# Design review of a nanobody against a bacterial Fe-S cluster protein

The target was an Fe-S cluster protein from the bacterial candidate phyla. Its binding site was a largely helical surface where hydrophobic side chains lay among charged and polar ones, and the binder was a 112-residue nanobody (VHH).

Target sequence: MAILSADVYKEMILDLYKNPLHRGVLDPCDVWHRDGSMFCGDDITIFIRFGKGKIIEDISHSGHGCAISQAAVSLLTEHVKKKTKDDALHITNEQMVAMLGIPISPARMGCALLGLKALRGALEKET

Starting nanobody sequence: EVQLVESGGGLVQAGGSLRLSCVASGISVSDLPFAWYRQPPGNERDWVATILNSYKHYADSVKGRFTVSRDNAKNTLYLQMNSLEPEDTATYYCWDTFRKIWGQGTLVTVSS

Modelled complex:
Amino acid sequence: MAILSADVYKEMILDLYKNPLHRGVLDPCDVWHRDGSMFCGDDITIFIRFGKGKIIEDISHSGHGCAISQAAVSLLTEHVKKKTKDDALHITNEQMVAMLGIPISPARMGCALLGLKALRGALEKET
Amino acid sequence: EVQLVESGGGLVQAGGSLRLSCVASGISVSDLPFAWYRQPPGNERDWVATILNSYKHYADSVKGRFTVSRDNAKNTLYLQMNSLEPEDTATYYCWDTFRKIWGQGTLVTVSS
Repeated sequence: MAILSADVYKEMILDLYKNPLHRGVLDPCDVWHRDGSMFCGDDITIFIRFGKGKIIEDISHSGHGCAISQAAVSLLTEHVKKKTKDDALHITNEQMVAMLGIPISPARMGCALLGLKALRGALEKET
Repeated sequence: EVQLVESGGGLVQAGGSLRLSCVASGISVSDLPFAWYRQPPGNERDWVATILNSYKHYADSVKGRFTVSRDNAKNTLYLQMNSLEPEDTATYYCWDTFRKIWGQGTLVTVSS
């Protein structure tokens, strides 16, 4: 199986850090949830507005974090927009890491998964 | 059975263009992350481009020359390659990021 070059995927992560997708506060929104990293000041807030059929009609994120956490939440929010709540809840940690396209060390795993944790928290508030 | 089948490779003169296709079966190309990779002769596979819904990003070596796209009705991903250079010679693969499935590849040879 071919292995991706870390330098090439670093370009994508840096691009998303400089030019994030879906960044901002969503007002009005139906639910929001904030999560943070236990080792640094990283935090991510996810905002969601639902449409018919529990479709994620619009989604955004705000906060601060390392390039990995910010790139991850950009990709995640792009992926789940226009999906159902149920589809979004089925995203696995492995899938979130796969979207980054680089190996993620144990020390950086919390950064890679912070946006997904915040997304799950927001989705749990929708009844 | 999930399959990805690339086509459209061939021999082309430097400065020319090719469009590669990746036809998926057993899965939908819509709403999933896909990528194009290439493997130059005797080298490892290098990332070329990523497509996730409307987000597209390209390796610096191909930026401005290559365009990735998707046709959901035909369940097909495309890689439009313009202004080809001999350094673009490689076997090109499409990649299903979530299922970790490669296509068989299609060879592109760019002659000077």

Numbering ran sequentially along each chain and did not follow an antibody scheme. The site drew on three helical stretches of the target: V8, Y9, E11, M12 and L16 near the N-terminus; L75, E78 and H79 in the middle of the chain; and Q95, A98 and M99 further along. Target loops added L21, K81 and K83.

A script chose the changes, and each trial was compared with the working design, meaning the best one found up to that point. All structures were computer models, and all effects on binding were predicted from them rather than measured.

## The CDR loops around target E78 and H79

Trial 1 made the change L52D in CDR2, where the leucine had rested against target L75, E78 and H79. Predicted affinity rose, and D52 entered the working design. The aspartate kept only the contact with H79 but added a hydrogen bond to it. Binder N53 also gained a hydrogen bond to the H79 backbone and binder W47 reached target M12, while binder Y55 lost its hydrogen bond to target D15. A carboxylate can accept a hydrogen bond from histidine, so a specific polar partner probably suited this spot better than a broader hydrophobic contact.

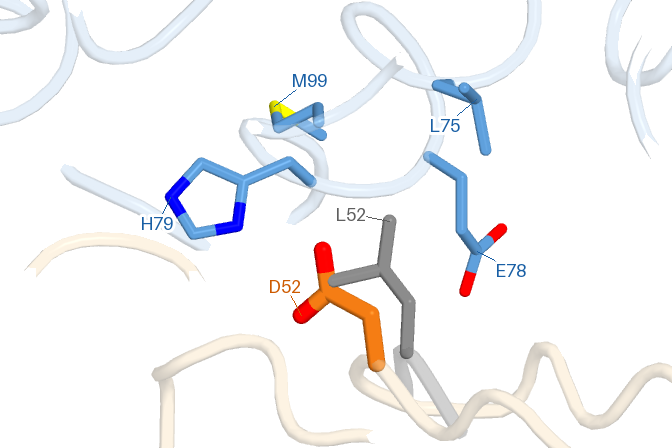
The L52D change, with the old side chain in gray, the new one in orange, and target L75, E78, H79 and M99 in blue. Here and below, any dashes link polar atoms that lie close in one sampled model; the text goes by what most predictions agree on, which may be fewer bonds.

Trial 2 tested F98L in CDR3. The phenylalanine had lain against target H79, Q95 and M99. The modelled interaction became much weaker, and the variant could not be placed reliably on the target. Leucine is also hydrophobic, which suggested that the reach and flat face of the ring were needed to span these residues.

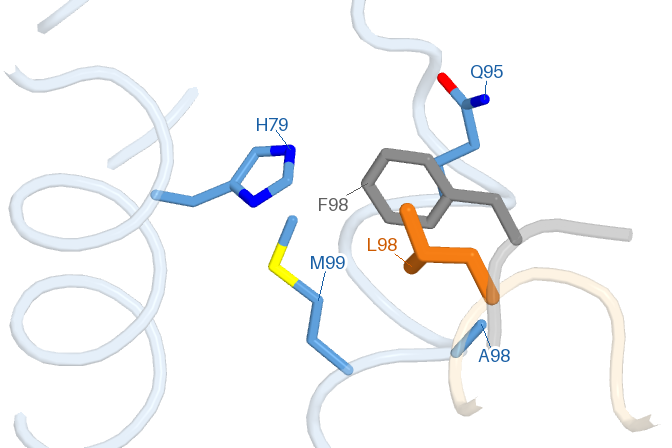
The F98L change beside target H79, Q95, A98 and M99.

Trial 3 combined D31E in CDR1 with K100R in CDR3. Binder D31 had only grazed target H79 and K83, while K100 had formed a salt bridge with target E94. The pair came out behind in the prediction. E31 now lay against K83, but R100 had no salt bridge and made only marginal contact with target A98. Although both changes preserved charge, the lost ion pair may have outweighed the new contact; neither change was tested alone.

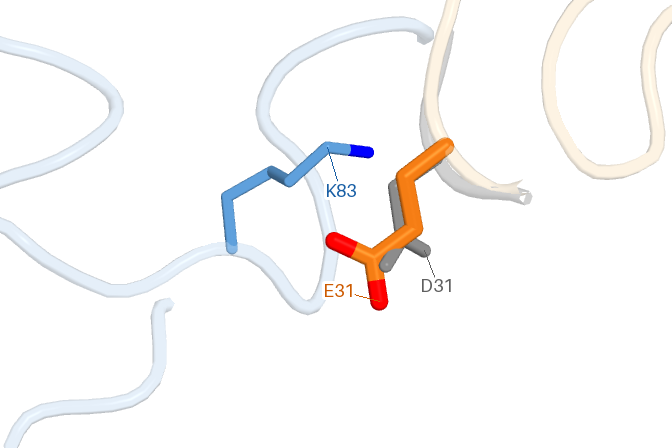
The D31E change beside target K83.

Trial 4 introduced S54P in CDR2, at a serine whose backbone had formed a hydrogen bond with target E78. Predicted affinity fell sharply, and no dependable binding pose emerged. Proline lacks a backbone amide hydrogen and restricts the shape of a loop, so it plausibly removed that bond, distorted CDR2, or both.

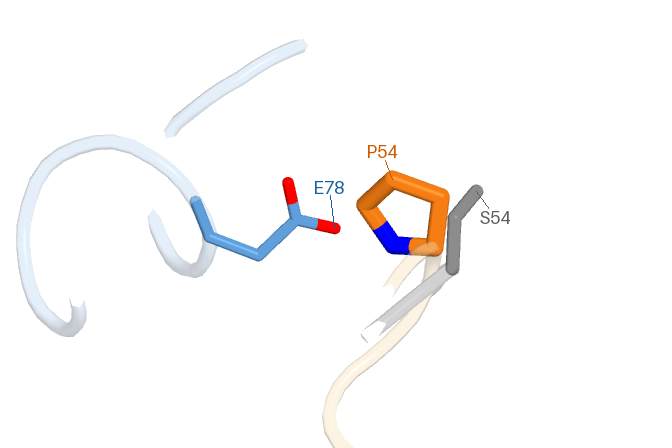
The S54P variant laid onto the earlier design's pose, with target E78.

Trial 5 paired P33F in CDR1 with A59G in CDR2. The proline had made only glancing contact with target H79, as had the alanine with target E11. Together the changes were predicted to stabilize the complex, and both were carried forward. F33 settled against target L75 and M99, whereas G59 had no persistent target contact. Elsewhere, the backbone of binder S30 gained a hydrogen bond to target K83 and binder Y55 picked up packing against target M12, while binder W47 and D60 lost their packing against M12 and E11, respectively. Covering a hydrophobic patch with an aromatic ring was a plausible source of the gain, but the trial did not separate it from the effect of the glycine.

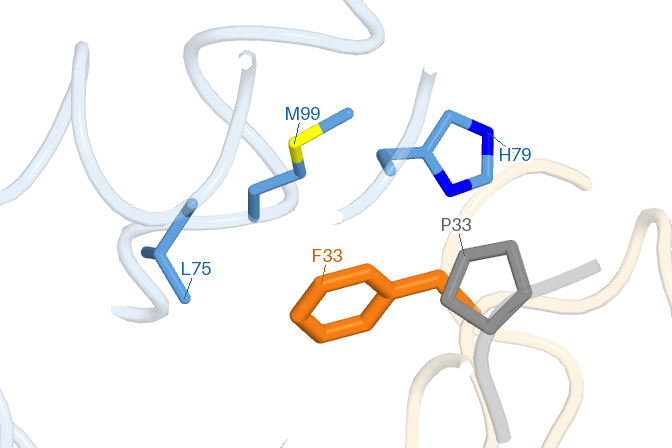
The P33F change beside target L75, H79 and M99.

## The patch around target L21 and the edge at K83

Trial 6 placed Y55E in CDR2, where the tyrosine had nestled among target M12, L16, L21 and L75. This change was expected to reduce affinity greatly. The model gave no trustworthy arrangement of the complex, probably because a charged carboxylate is costly to bury among a methionine and three leucines.

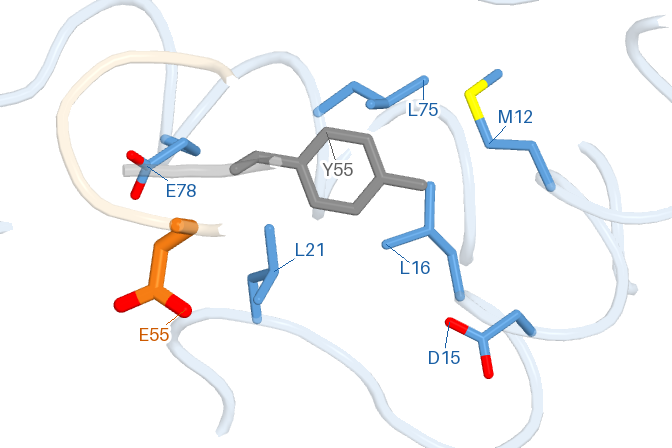
The Y55E change with target M12, D15, L16, L21, L75 and E78.

Trial 7 made the change S30G in CDR1. The serine had been hydrogen-bonded to target K83 through its backbone. The modelled interaction got weaker, even though G30 kept that bond. The contacts did not explain the loss; extra flexibility in the loop was one possibility.

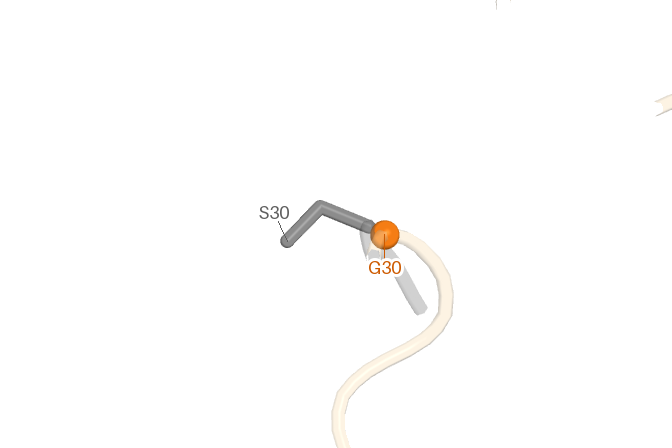
The S30G change, with no target residue close enough to be drawn.

Trial 8 tried S30L at the same serine, with its backbone bond to target K83. Predicted affinity stayed about level, and the working design retained S30. The bond persisted with leucine too, consistent with a main-chain contact that gained little from a larger side chain.

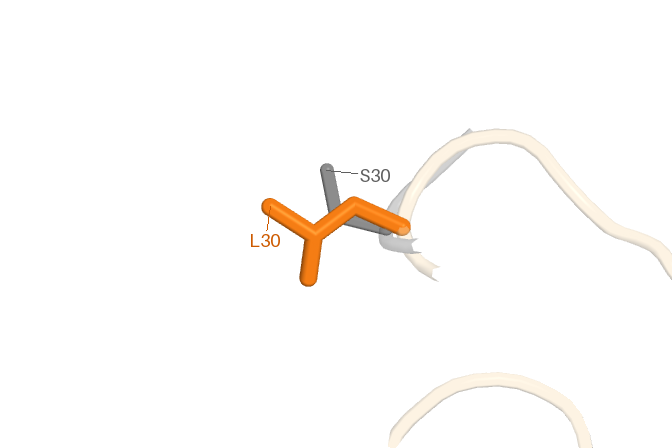
The S30L change, with no target residue near enough to appear.

Trial 9 used Y55G to replace the tyrosine that lay against target M12, L16, L21 and L75. The variant came out far behind in the prediction and had no reliable pose. Since glycine added no charge, the result suggested that losing the ring's packing was damaging in itself, perhaps compounded by a looser loop.

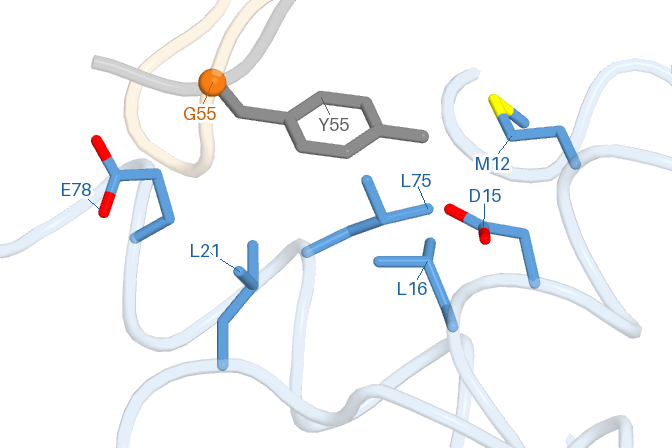
The Y55G variant laid onto the earlier design's pose, with target M12, D15, L16, L21, L75 and E78.

Trial 10 put Y55R into the same cluster of target methionine and leucines. It was predicted to destabilize the complex substantially. The arginine lay along target L21, L75 and E78 but missed M12 and L16. Binder S30 also lost its bond to target K83, and binder F33 its contact with L75. A long, charged side chain apparently replaced only part of the ring's hydrophobic surface, and proximity to the acidic E78 did not compensate.

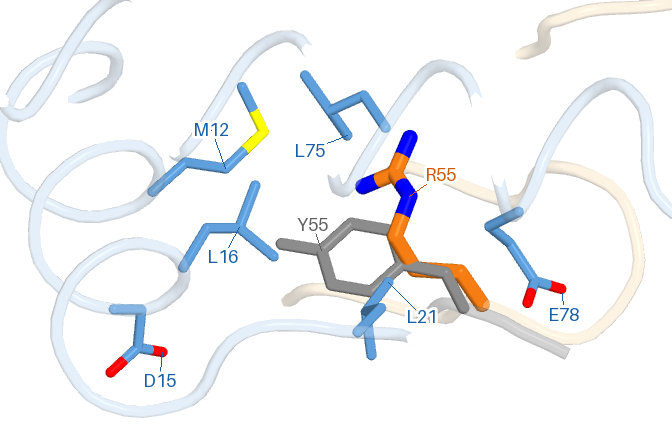
The Y55R change with target M12, D15, L16, L21, L75 and E78.

## The target's N-terminal helix and the neighbouring helical surface

Trial 11 introduced T97Y in CDR3, where the threonine had sat against target A98. Predicted affinity fell steeply. The tyrosine instead packed against target Y9 and formed a hydrogen bond with it, and the backbone of binder Y55 gained a bond to target E78. These new contacts did not account for the decline. The compact fit against A98 may have mattered more, or the larger ring may have been hard to accommodate.

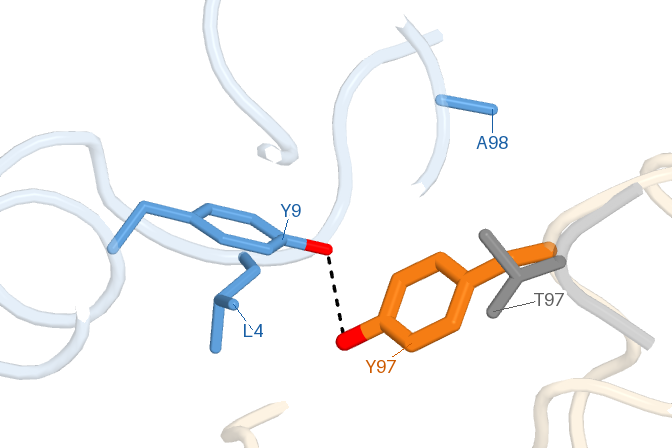
The T97Y change beside target L4, Y9 and A98.

Trial 12 tested Y55K, again at the tyrosine touching target M12, L16, L21 and L75. The modelled interaction became far weaker, and the nanobody's placement was uncertain. With glutamate, arginine and lysine all faring poorly, as glycine had, the likeliest common cause was the loss of a broad, uncharged ring.

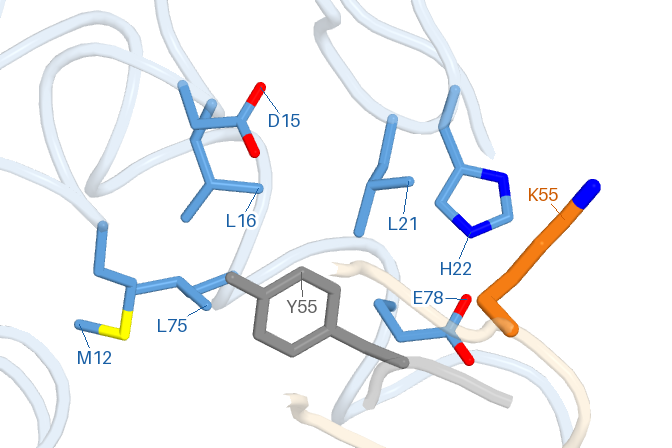
The Y55K change with target M12, D15, L16, L21, H22, L75 and E78.

Trial 13 combined F33G in CDR1 with N53G in CDR2. Binder F33 had covered target L75 and M99, while N53 had leaned on target E78 and formed hydrogen bonds to the backbone of E78 and H79. The pair was expected to reduce affinity severely, and it yielded no convincing pose. Lost packing, lost hydrogen bonds and greater loop flexibility could all have contributed, so neither change could be blamed alone.

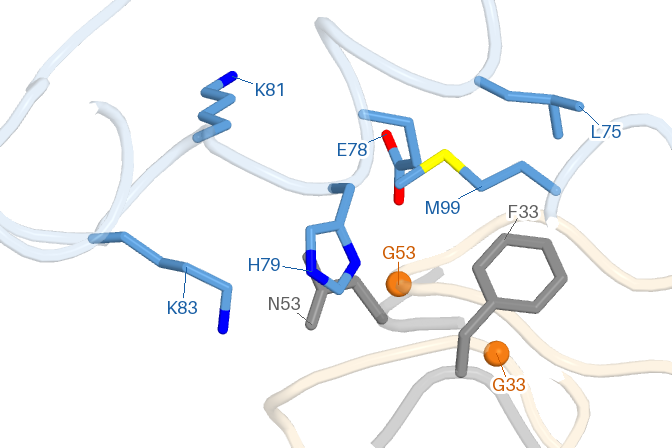
The N53G and F33G changes with target L75, E78, H79, K81, K83 and M99.

Trial 14 made the change H57A in CDR2, where the histidine had contacted target M12 and D15. The variant came out ahead in the prediction and became the working design. A57 kept the M12 contact and gave up D15. Binder W47 regained its packing against target M12, and binder D60 against target E11, although binder S30 lost its bond to K83. The smaller side chain probably let the neighbouring framework settle closer to the N-terminal helix.

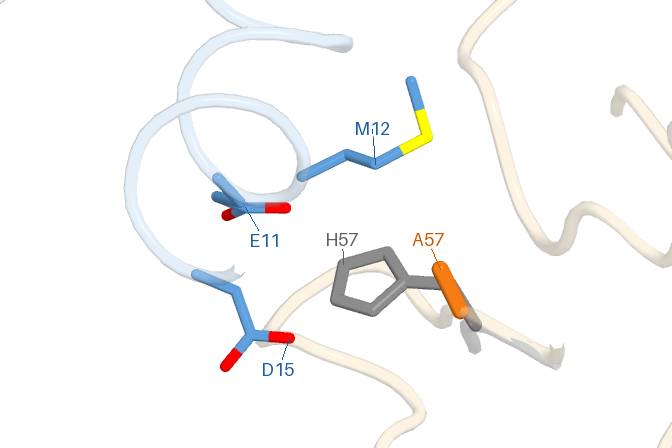
The H57A change beside target E11, M12 and D15.

Trial 15 tried Y55V in this new background, where the tyrosine touched target E78 as well as M12, L16, L21 and L75. Predicted affinity dropped by a wide margin. Valine reached only L75 and E78. Binder S54 gained a hydrogen bond to E78, but binder W47 lost its M12 contact and N53 its bond to the H79 backbone. Hydrophobic character alone seemed insufficient without the length to cover the patch.

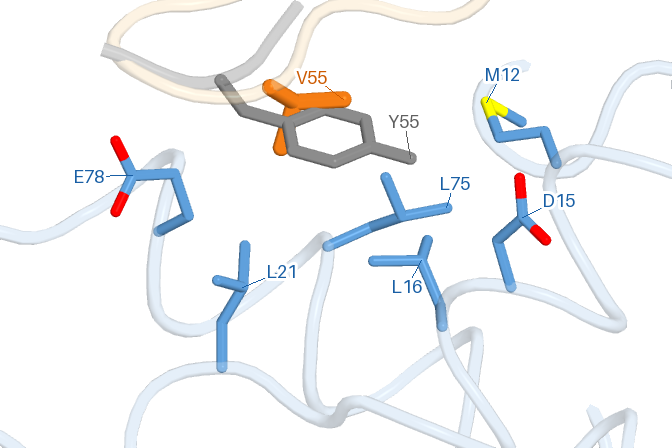
The Y55V change with target M12, D15, L16, L21, L75 and E78.

Trial 16 paired F33I in CDR1 with G59L in CDR2. The phenylalanine had rested on target L75 and M99, and the glycine had scarcely reached target E11. The combination was predicted to destabilize the complex strongly. I33 kept M99 but exchanged L75 for target H79, while L59 still only brushed E11. Uncovering L75 was one plausible cost and unproductive bulk at position 59 another, but the trial could not distinguish them.

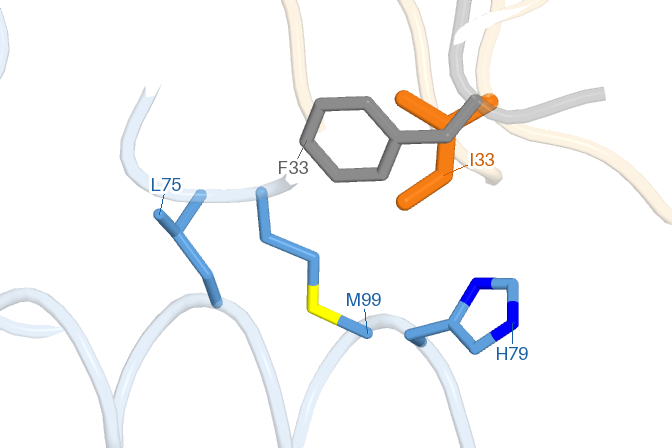
The F33I change beside target L75, H79 and M99.

## The interface as a whole

The best design overall came from trial 14 and carried L52D, P33F, A59G and H57A. It came out far ahead of the starting nanobody in the prediction, and its interface was modelled with confidence.

Final nanobody sequence: EVQLVESGGGLVQAGGSLRLSCVASGISVSDLFFAWYRQPPGNERDWVATIDNSYKAYGDSVKGRFTVSRDNAKNTLYLQMNSLEPEDTATYYCWDTFRKIWGQGTLVTVSS

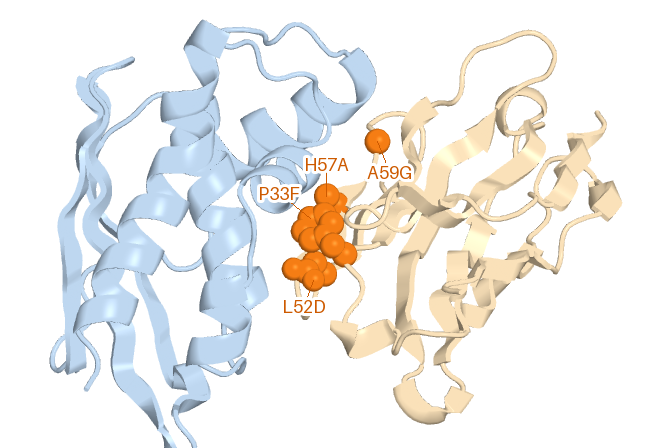
The whole final complex, with the target in pale blue, the binder in pale orange, and the side chains that differ from the start as orange spheres.

The predictions favored a binder that spread aromatic rings across the target's hydrophobic surface. Binder Y55 covered target M12, L16, L21 and L75, and F98 spanned H79, Q95 and M99. Every replacement tried at those two positions was far behind, although no other aromatic residue was tested. Binder F33 bridged L75 and M99, but its support came only from paired changes.

Beside these rings, the favored design presented short polar residues to target E78 and H79: aspartate at 52 to bond with the histidine, asparagine at 53 to bond with the target backbone, and serine at 54 with its own backbone free to bond. Compact side chains were preferred at 57, beside target M12, and at 97, against A98. Framework residues W47 and D60 completed the contact with the N-terminal helix, while position 30 accepted either serine or leucine.

The predictions argued against charged or small residues at 55, leucine at 98, proline at 54, tyrosine at 97 and glycine at 30. They also gave some reason to protect the salt bridge between binder K100 and target E94. Overall, they favored keeping the hydrophobic patches covered and the CDR2 hydrogen bonds to E78 and H79 intact over adding bulk to reach new contacts.